# Nanobody variants against LolA

The target was LolA, the outer membrane lipoprotein carrier protein, from Acetobacteraceae.

Target sequence: MRRGLAATGLAIALAGCAVSGTDGLTAQQKAQVKRVEVCLNDPTPVEGSFIQRGPQQNGGAGHFRYAPGSLGLDYTVPHAMTLRASGAHLVLDDSQTGAVTRLNLSRNPLGLLLHVPVRFDGKIRVTDIRTAPGASQISLAQADNPSQGLLTLRFLDQNNRLQLSSLDGVDARGNRILIQLSDISQGSNVTGQSASVGIAPKN

Starting nanobody, numbered sequentially along the chain: QVQLVESGGALVQPGGSLRLSCAASGFTFSGLVVRWYRQAPGKEREWVAGMNTATNPISYEDSVKGRFTISRDDARNTVYLQMNSLKPEDTAVYYCNVPTFDDYWGQGTQVTVSS

Here is the predicted structure of the unmutated complex.
């Protein structure tokens, strides 16, 4: 019994990803992608609270900070930990246990955002771009290896301004991490707290 | 050794002008985000201006728009903050910041606007 339901289910998932970010977009969609690019390359500091759900039953909460090519999470739940991510690298420092975890982001959807400039060029494919009243959404994959993961970014979209509201990553194994942002300060309300000060870079 | 060094802070009268410099050593500004912050006595540090050197967007805090200008000189590996029409409330230590993996900060330069 070869039913189109099973094949249709897989085709539906692939058909949703088959819209090429650069090849199949209308002029209006390309303009929307550009708005997202401009937003993510804006040097204005963005900080606030986050809640993480996943992977599986794991999660956390705390404060986030974002700059183009750089993401920081300072967990207060389940306990004090610091995540720093830039370029192809992520470091999680668990101050309670003293453990330090280092990950390469080449297979992690967050790696798609962590280079300066943020570009939706030939290396990053826009697999979906959607708008609704007050909201915008973009989905991103590696162009050369789209099965390695999908990153969906959601924005509040008001008064011709985008404000990042969530990051939703799914890796090649189907593990999902959702980071929801709230209490967002941008510009003059941002204090630059939780940053490492005066520490030399690791090159 | 990686360093950011701010300079150009001074005592000026209201309405005056200053140009701050932030010089980098051990890395180049090109392809990075650079920001200016300030911290007044007894207050939290606040953002003032920012530049994405890869794509050249620039942003300013509302109270300094039209008075302050951020710019760069790649040959000198230096970012500037031109401050015009200075007010007493601009009195602060000004810091240069590059939000990279290790989040570089300078030691700051004092600006005082007083009669």

All structures and outcomes here were computed by a predictive model, and real binding may differ.

Variant 1. The starting nanobody, as the first template, received T55F and S59L in CDR2. T55 had rested against target P117, and S59 had hydrogen-bonded to target T44. The variant ranked far lower, with no reliable binding mode. Leucine cannot replace the serine hydroxyl, but the bulk of F55 may equally have been responsible.

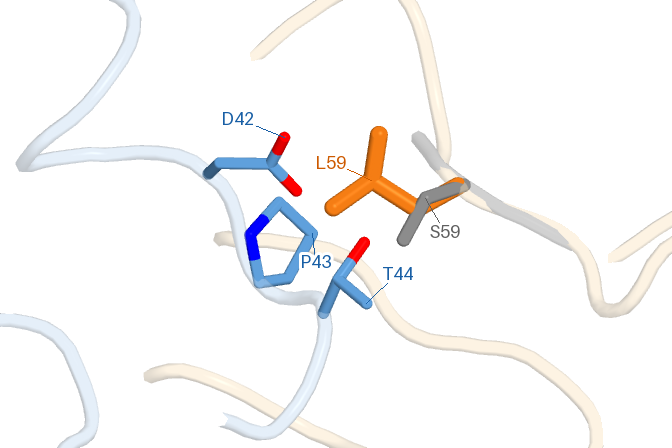
S59L laid on the template's pose near D42, P43 and T44, with the old side chain gray, the new one orange and target residues blue. Throughout, dashed lines are the polar contacts of just the one model drawn; a bond that most other predictions lack is treated as absent in the text.

Variant 2. R35I, T55D and D102F touched all three CDRs. R35 had hydrogen-bonded to the target backbone at P43 and Y66, T55 had met target P117, and D102 had formed a salt bridge with target R84. The replacements were predicted to be severely damaging, leaving the pose uncertain. Exchanging two charged anchors for hydrophobic side chains was a plausible cause.

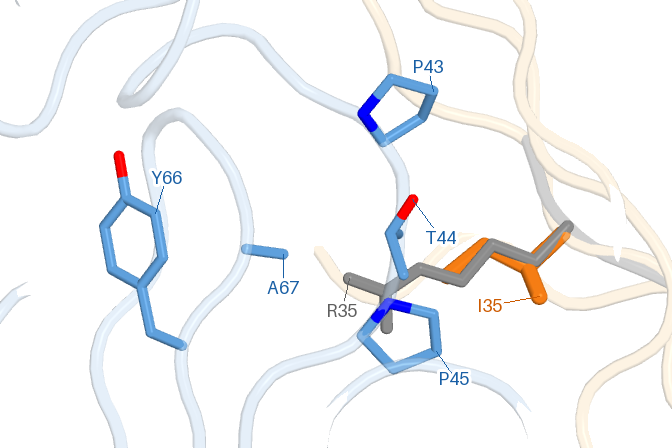
R35I laid on the template's pose, with target P43, P45 and Y66.

Variant 3. S59Y replaced the hydrogen-bond partner of target T44, while D103V changed a CDR3 residue with no persistent contact. Binding became much less likely, by the model, and no clear pose emerged. Tyrosine may have fitted poorly beside T44, although valine could also have altered CDR3.

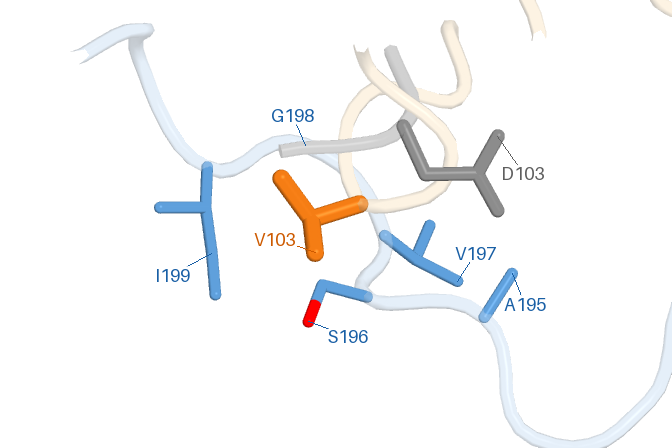
D103V laid on the template's pose, beside target A195 to I199.

Variant 4. S30D changed a CDR1 serine that had made no steady contact with LolA. It was predicted to be advantageous and became the template. The aspartate also stayed clear of the target, and binder F101 lost its contact with target A85, so the contacts did not explain the gain.

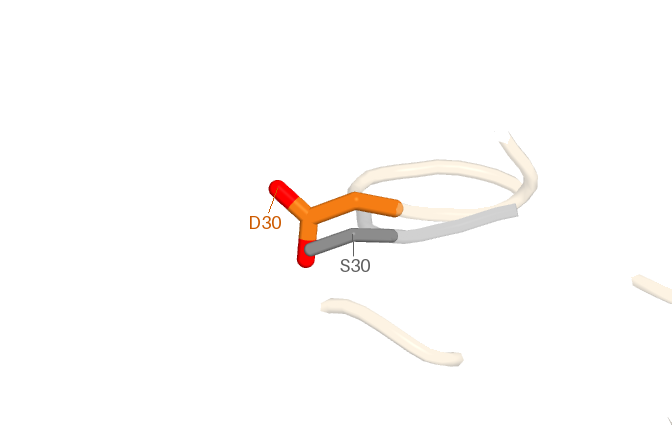
S30D, with no target residue close enough to be drawn.

Variant 5. G31Y in CDR1 was paired with S59H. G31 had grazed target V116, and S59 had hydrogen-bonded to both the side chain and backbone of target T44. The modelled interaction got much weaker, with no dependable pose. Either ring could have crowded the interface, and losing glycine may have strained CDR1.

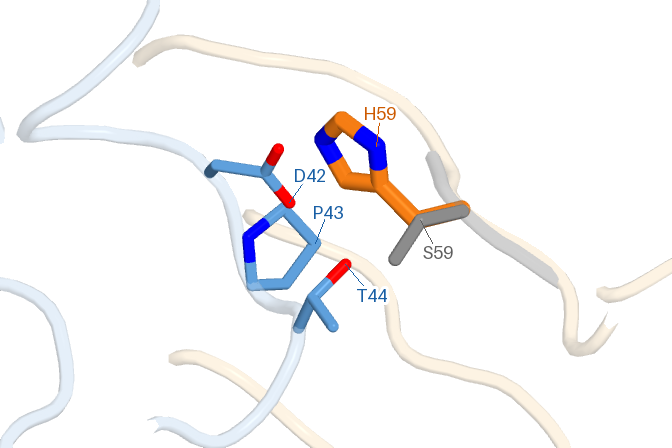
S59H laid on the template's pose, near target D42, P43 and T44.

Variant 6. I58V shortened a CDR2 residue lightly touching target P43, and F101N and D102S changed CDR3. F101 had packed against target R84, S86 and V91, whereas D102 had no steady partner in this template. The variant ranked far lower and could not be placed with confidence. Loss of the aromatic packing seemed the likeliest cause, though it was not tested alone.

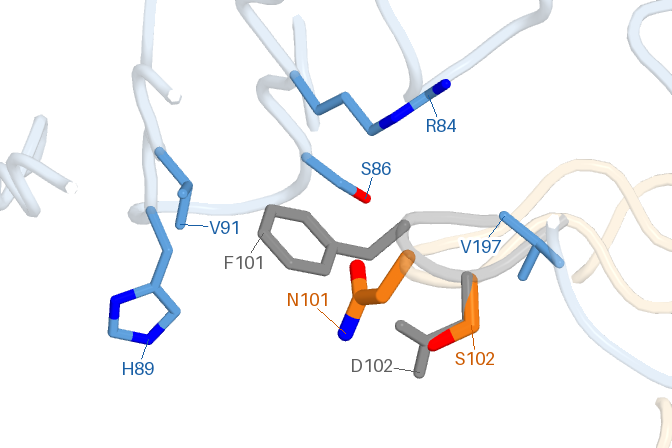
F101N and D102S laid on the template's pose, with target R84, S86, H89 and V91.

Variant 7. V33I, F101S and D103L came together. V33 in CDR1 had packed against target P43 and P68, F101 against target R84, S86 and V91, and D103 had brushed target S194. The set was predicted to be highly damaging, and the pose was unresolved. Serine could hardly cover the surface under the phenyl ring, but the other replacements may have contributed.

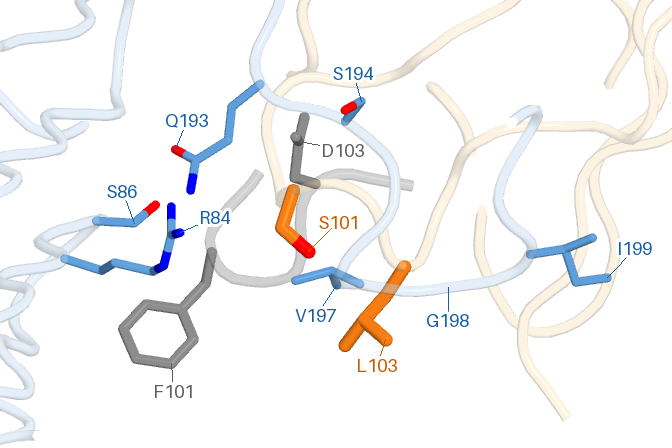
F101S and D103L laid on the template's pose, with target R84, S86 and S194.

Variant 8. G50F added a ring to a CDR2 glycine that had only just reached target P43. The nanobody became far less likely to bind, by the model, and lacked a credible pose. As the sole replacement, it suggested that there was little room here, or that the backbone needed glycine.

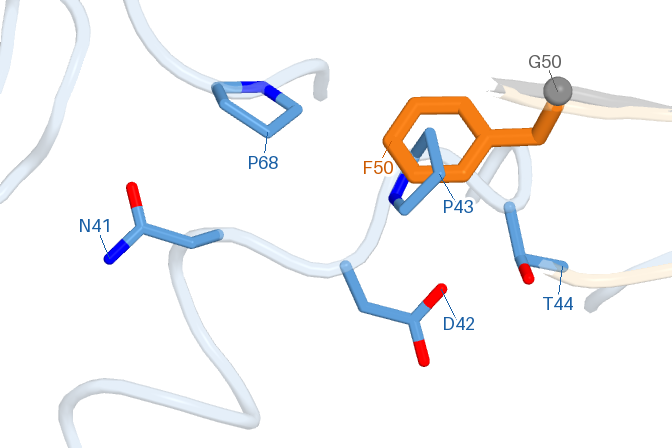
G50F laid on the template's pose, with target N41 to T44 and P68.

Variant 9. P57I and S59N altered CDR2, where P57 had lain against target N41 and S59 had hydrogen-bonded to target T44. The modelled interaction got much stronger, and this became the template. I57 packed against target V38, N41 and P43, while N59 hydrogen-bonded to target D42 and T44. Binder T55 also gained target N41 and F101 regained A85, although P99 lost a backbone hydrogen bond to S70. The branched isoleucine probably covered more nonpolar surface than proline, but the two replacements were not tested separately.

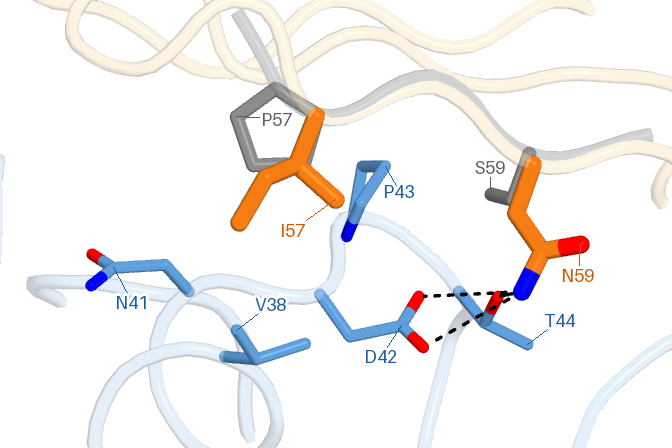
P57I and S59N, with target V38 and N41 to T44.

Variant 10. M51L and N59K in CDR2 accompanied Y104N in CDR3. M51 had skimmed target P43, N59 had hydrogen-bonded to target D42 and T44, and Y104 had packed against target P201. They were predicted to be tolerated, without displacing the template. In a shifted pose, L51 still skimmed P43, K59 formed a salt bridge with D42, and N104 had no steady partner. Binder D102 gained a salt bridge with target R65, while I57 lost target V38. Gains and losses may have cancelled, and position 59 evidently could hold a long, flexible side chain.

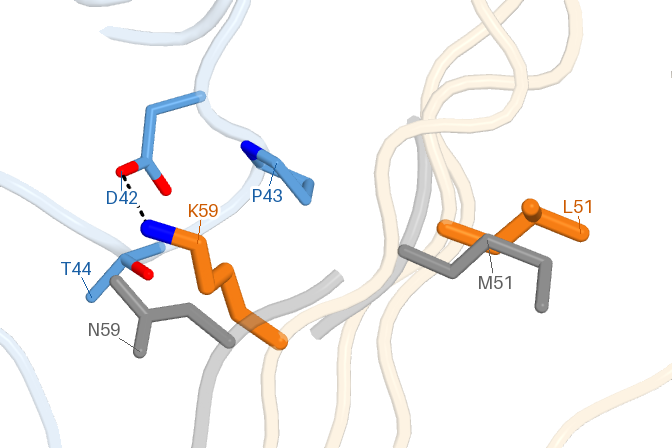
N59K and M51L, with target D42, P43 and T44.

Variant 11. T100N and D102N changed CDR3, where T100 had lightly touched target S70 and D102 had paired with target R84. The variant ranked far lower, with no trustworthy pose. Asparagine keeps the shape of aspartate without its charge, which pointed to the salt bridge, though T100N could not be excluded.

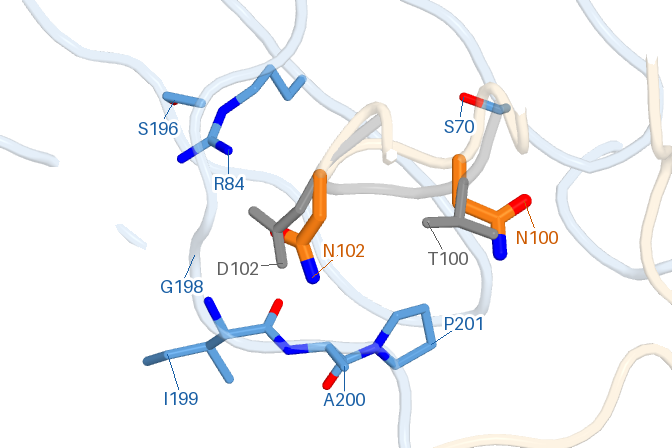
D102N and T100N laid on the template's pose, with target S70, R84 and P201.

Variant 12. G50Q enlarged the glycine beside target P43, and F101G removed the ring lying against target R84, A85, S86 and V91. The modelled interaction weakened greatly, and no definite pose remained. Crowding at one site or lost packing at the other could each have sufficed.

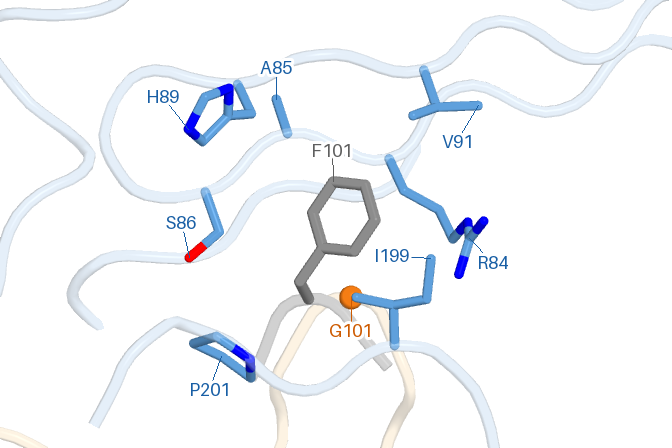
F101G laid on the template's pose, with target R84, A85, S86, H89 and V91.

Variant 13. Y104E replaced the tyrosine resting on target P201. This was predicted to be very damaging, and the model found no convincing pose. Since asparagine had been tolerated in variant 10, albeit with other replacements, the added negative charge may have mattered more than the missing ring.

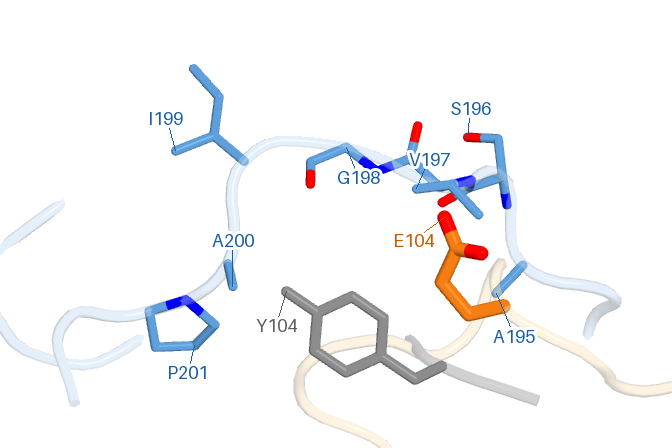
Y104E laid on the template's pose, beside target A195 to P201.

Variant 14. N56D put a charge on a CDR2 residue with no lasting target contact. The ranking was essentially unchanged, and the template was kept. D56 found no partner either, consistent with an exposed side chain.

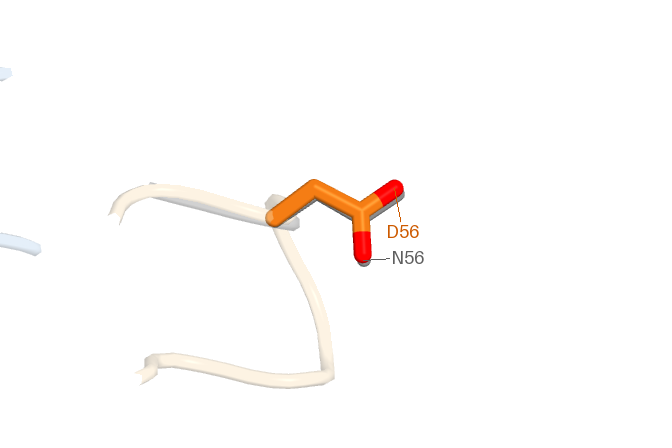
N56D, with no target residue near enough to be shown.

Variant 15. L32A in CDR1 was combined with N59S and D103S. L32 had grazed target V116, N59 had hydrogen-bonded to target D42 and T44, and D103 had brushed target S194. The variant ranked higher and became the template. The pose shifted, with A32 still grazing V116, S59 bonding only to T44, and S103 making no steady contact. Smaller side chains may have let the loops settle, but the contacts gave no clear explanation. The return to serine suggested that I57 had supplied much of the gain in variant 9.

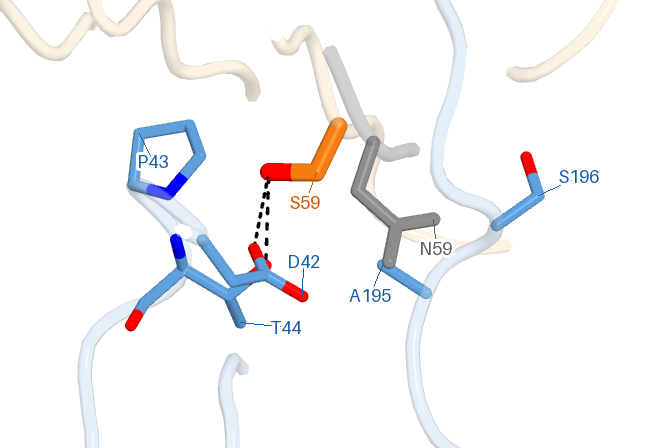
N59S, with target D42, P43, T44, A195 and S196.

Variant 16. M51I changed a residue at the fringe of target P43 and A200, and D102Y replaced the salt-bridge partner of target R84. Binding was less likely, by the model. The pose moved, I51 kept only a light touch on P43, Y102 packed against target P201, and binder W105 reached target V197. The new packing probably failed to make up for the lost charge pair, although M51I may have shared the cost.

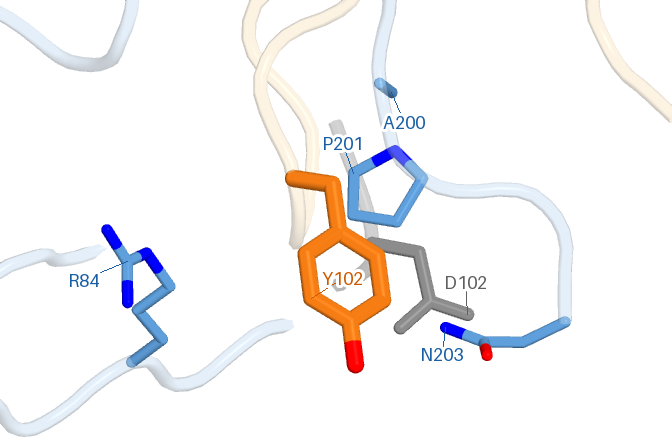
D102Y, with target R84, A200, P201 and N203.

Variant 17. T100A trimmed the threonine that had lightly touched target S70. It was predicted to be tolerated but brought no gain, so the template stayed. Alanine kept the same marginal contact, suggesting that the hydroxyl contributed little.

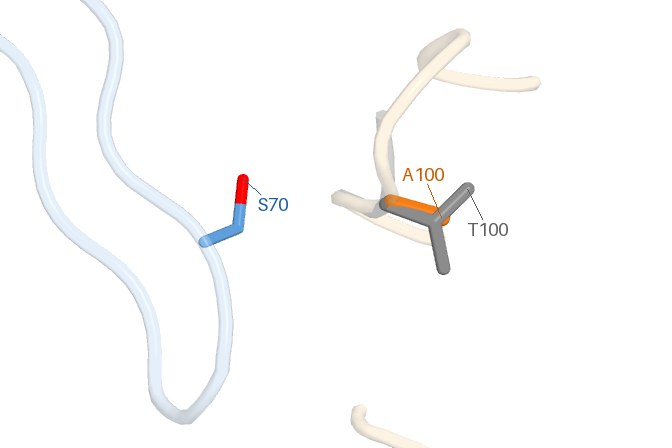
T100A, with target S70.

The best design was variant 15, carrying S30D, L32A, P57I and D103S. It ranked far above the starting nanobody and had a confidently predicted interface.

Final sequence: QVQLVESGGALVQPGGSLRLSCAASGFTFDGAVVRWYRQAPGKEREWVAGMNTATNIISYEDSVKGRFTISRDDARNTVYLQMNSLKPEDTAVYYCNVPTFDSYWGQGTQVTVSS

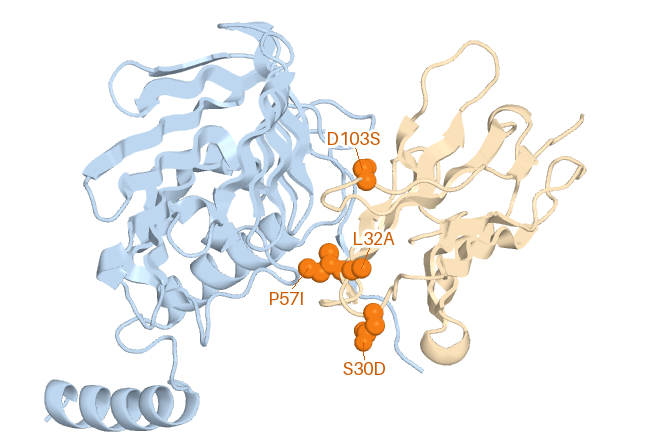
The final complex, with LolA pale blue, the nanobody pale orange and side chains differing from the start as orange spheres.

The predictions favored a binder that covered the target's N41 to P45 loop. Binder V33 and W47 provided nonpolar packing there, R35 hydrogen-bonded to the target backbone, and N52 hydrogen-bonded to target N41. A branched hydrophobic residue at binder position 57 reached target V38, N41 and P43. Position 59 did best with a small hydrogen-bond donor for target T44, though lysine paired with D42 was tolerated. In CDR3, the model favored an aromatic residue at 101 against target R84 to S86, H89 and V91, and an acidic one at 102 for R84.

The clearest replacements to avoid were a bulky ring at binder position 50 and glutamate at 104, each predicted to be very damaging alone. Removing R35, F101 or D102, or putting leucine or a ring at 59, also fared poorly, but only ever in combination with other replacements.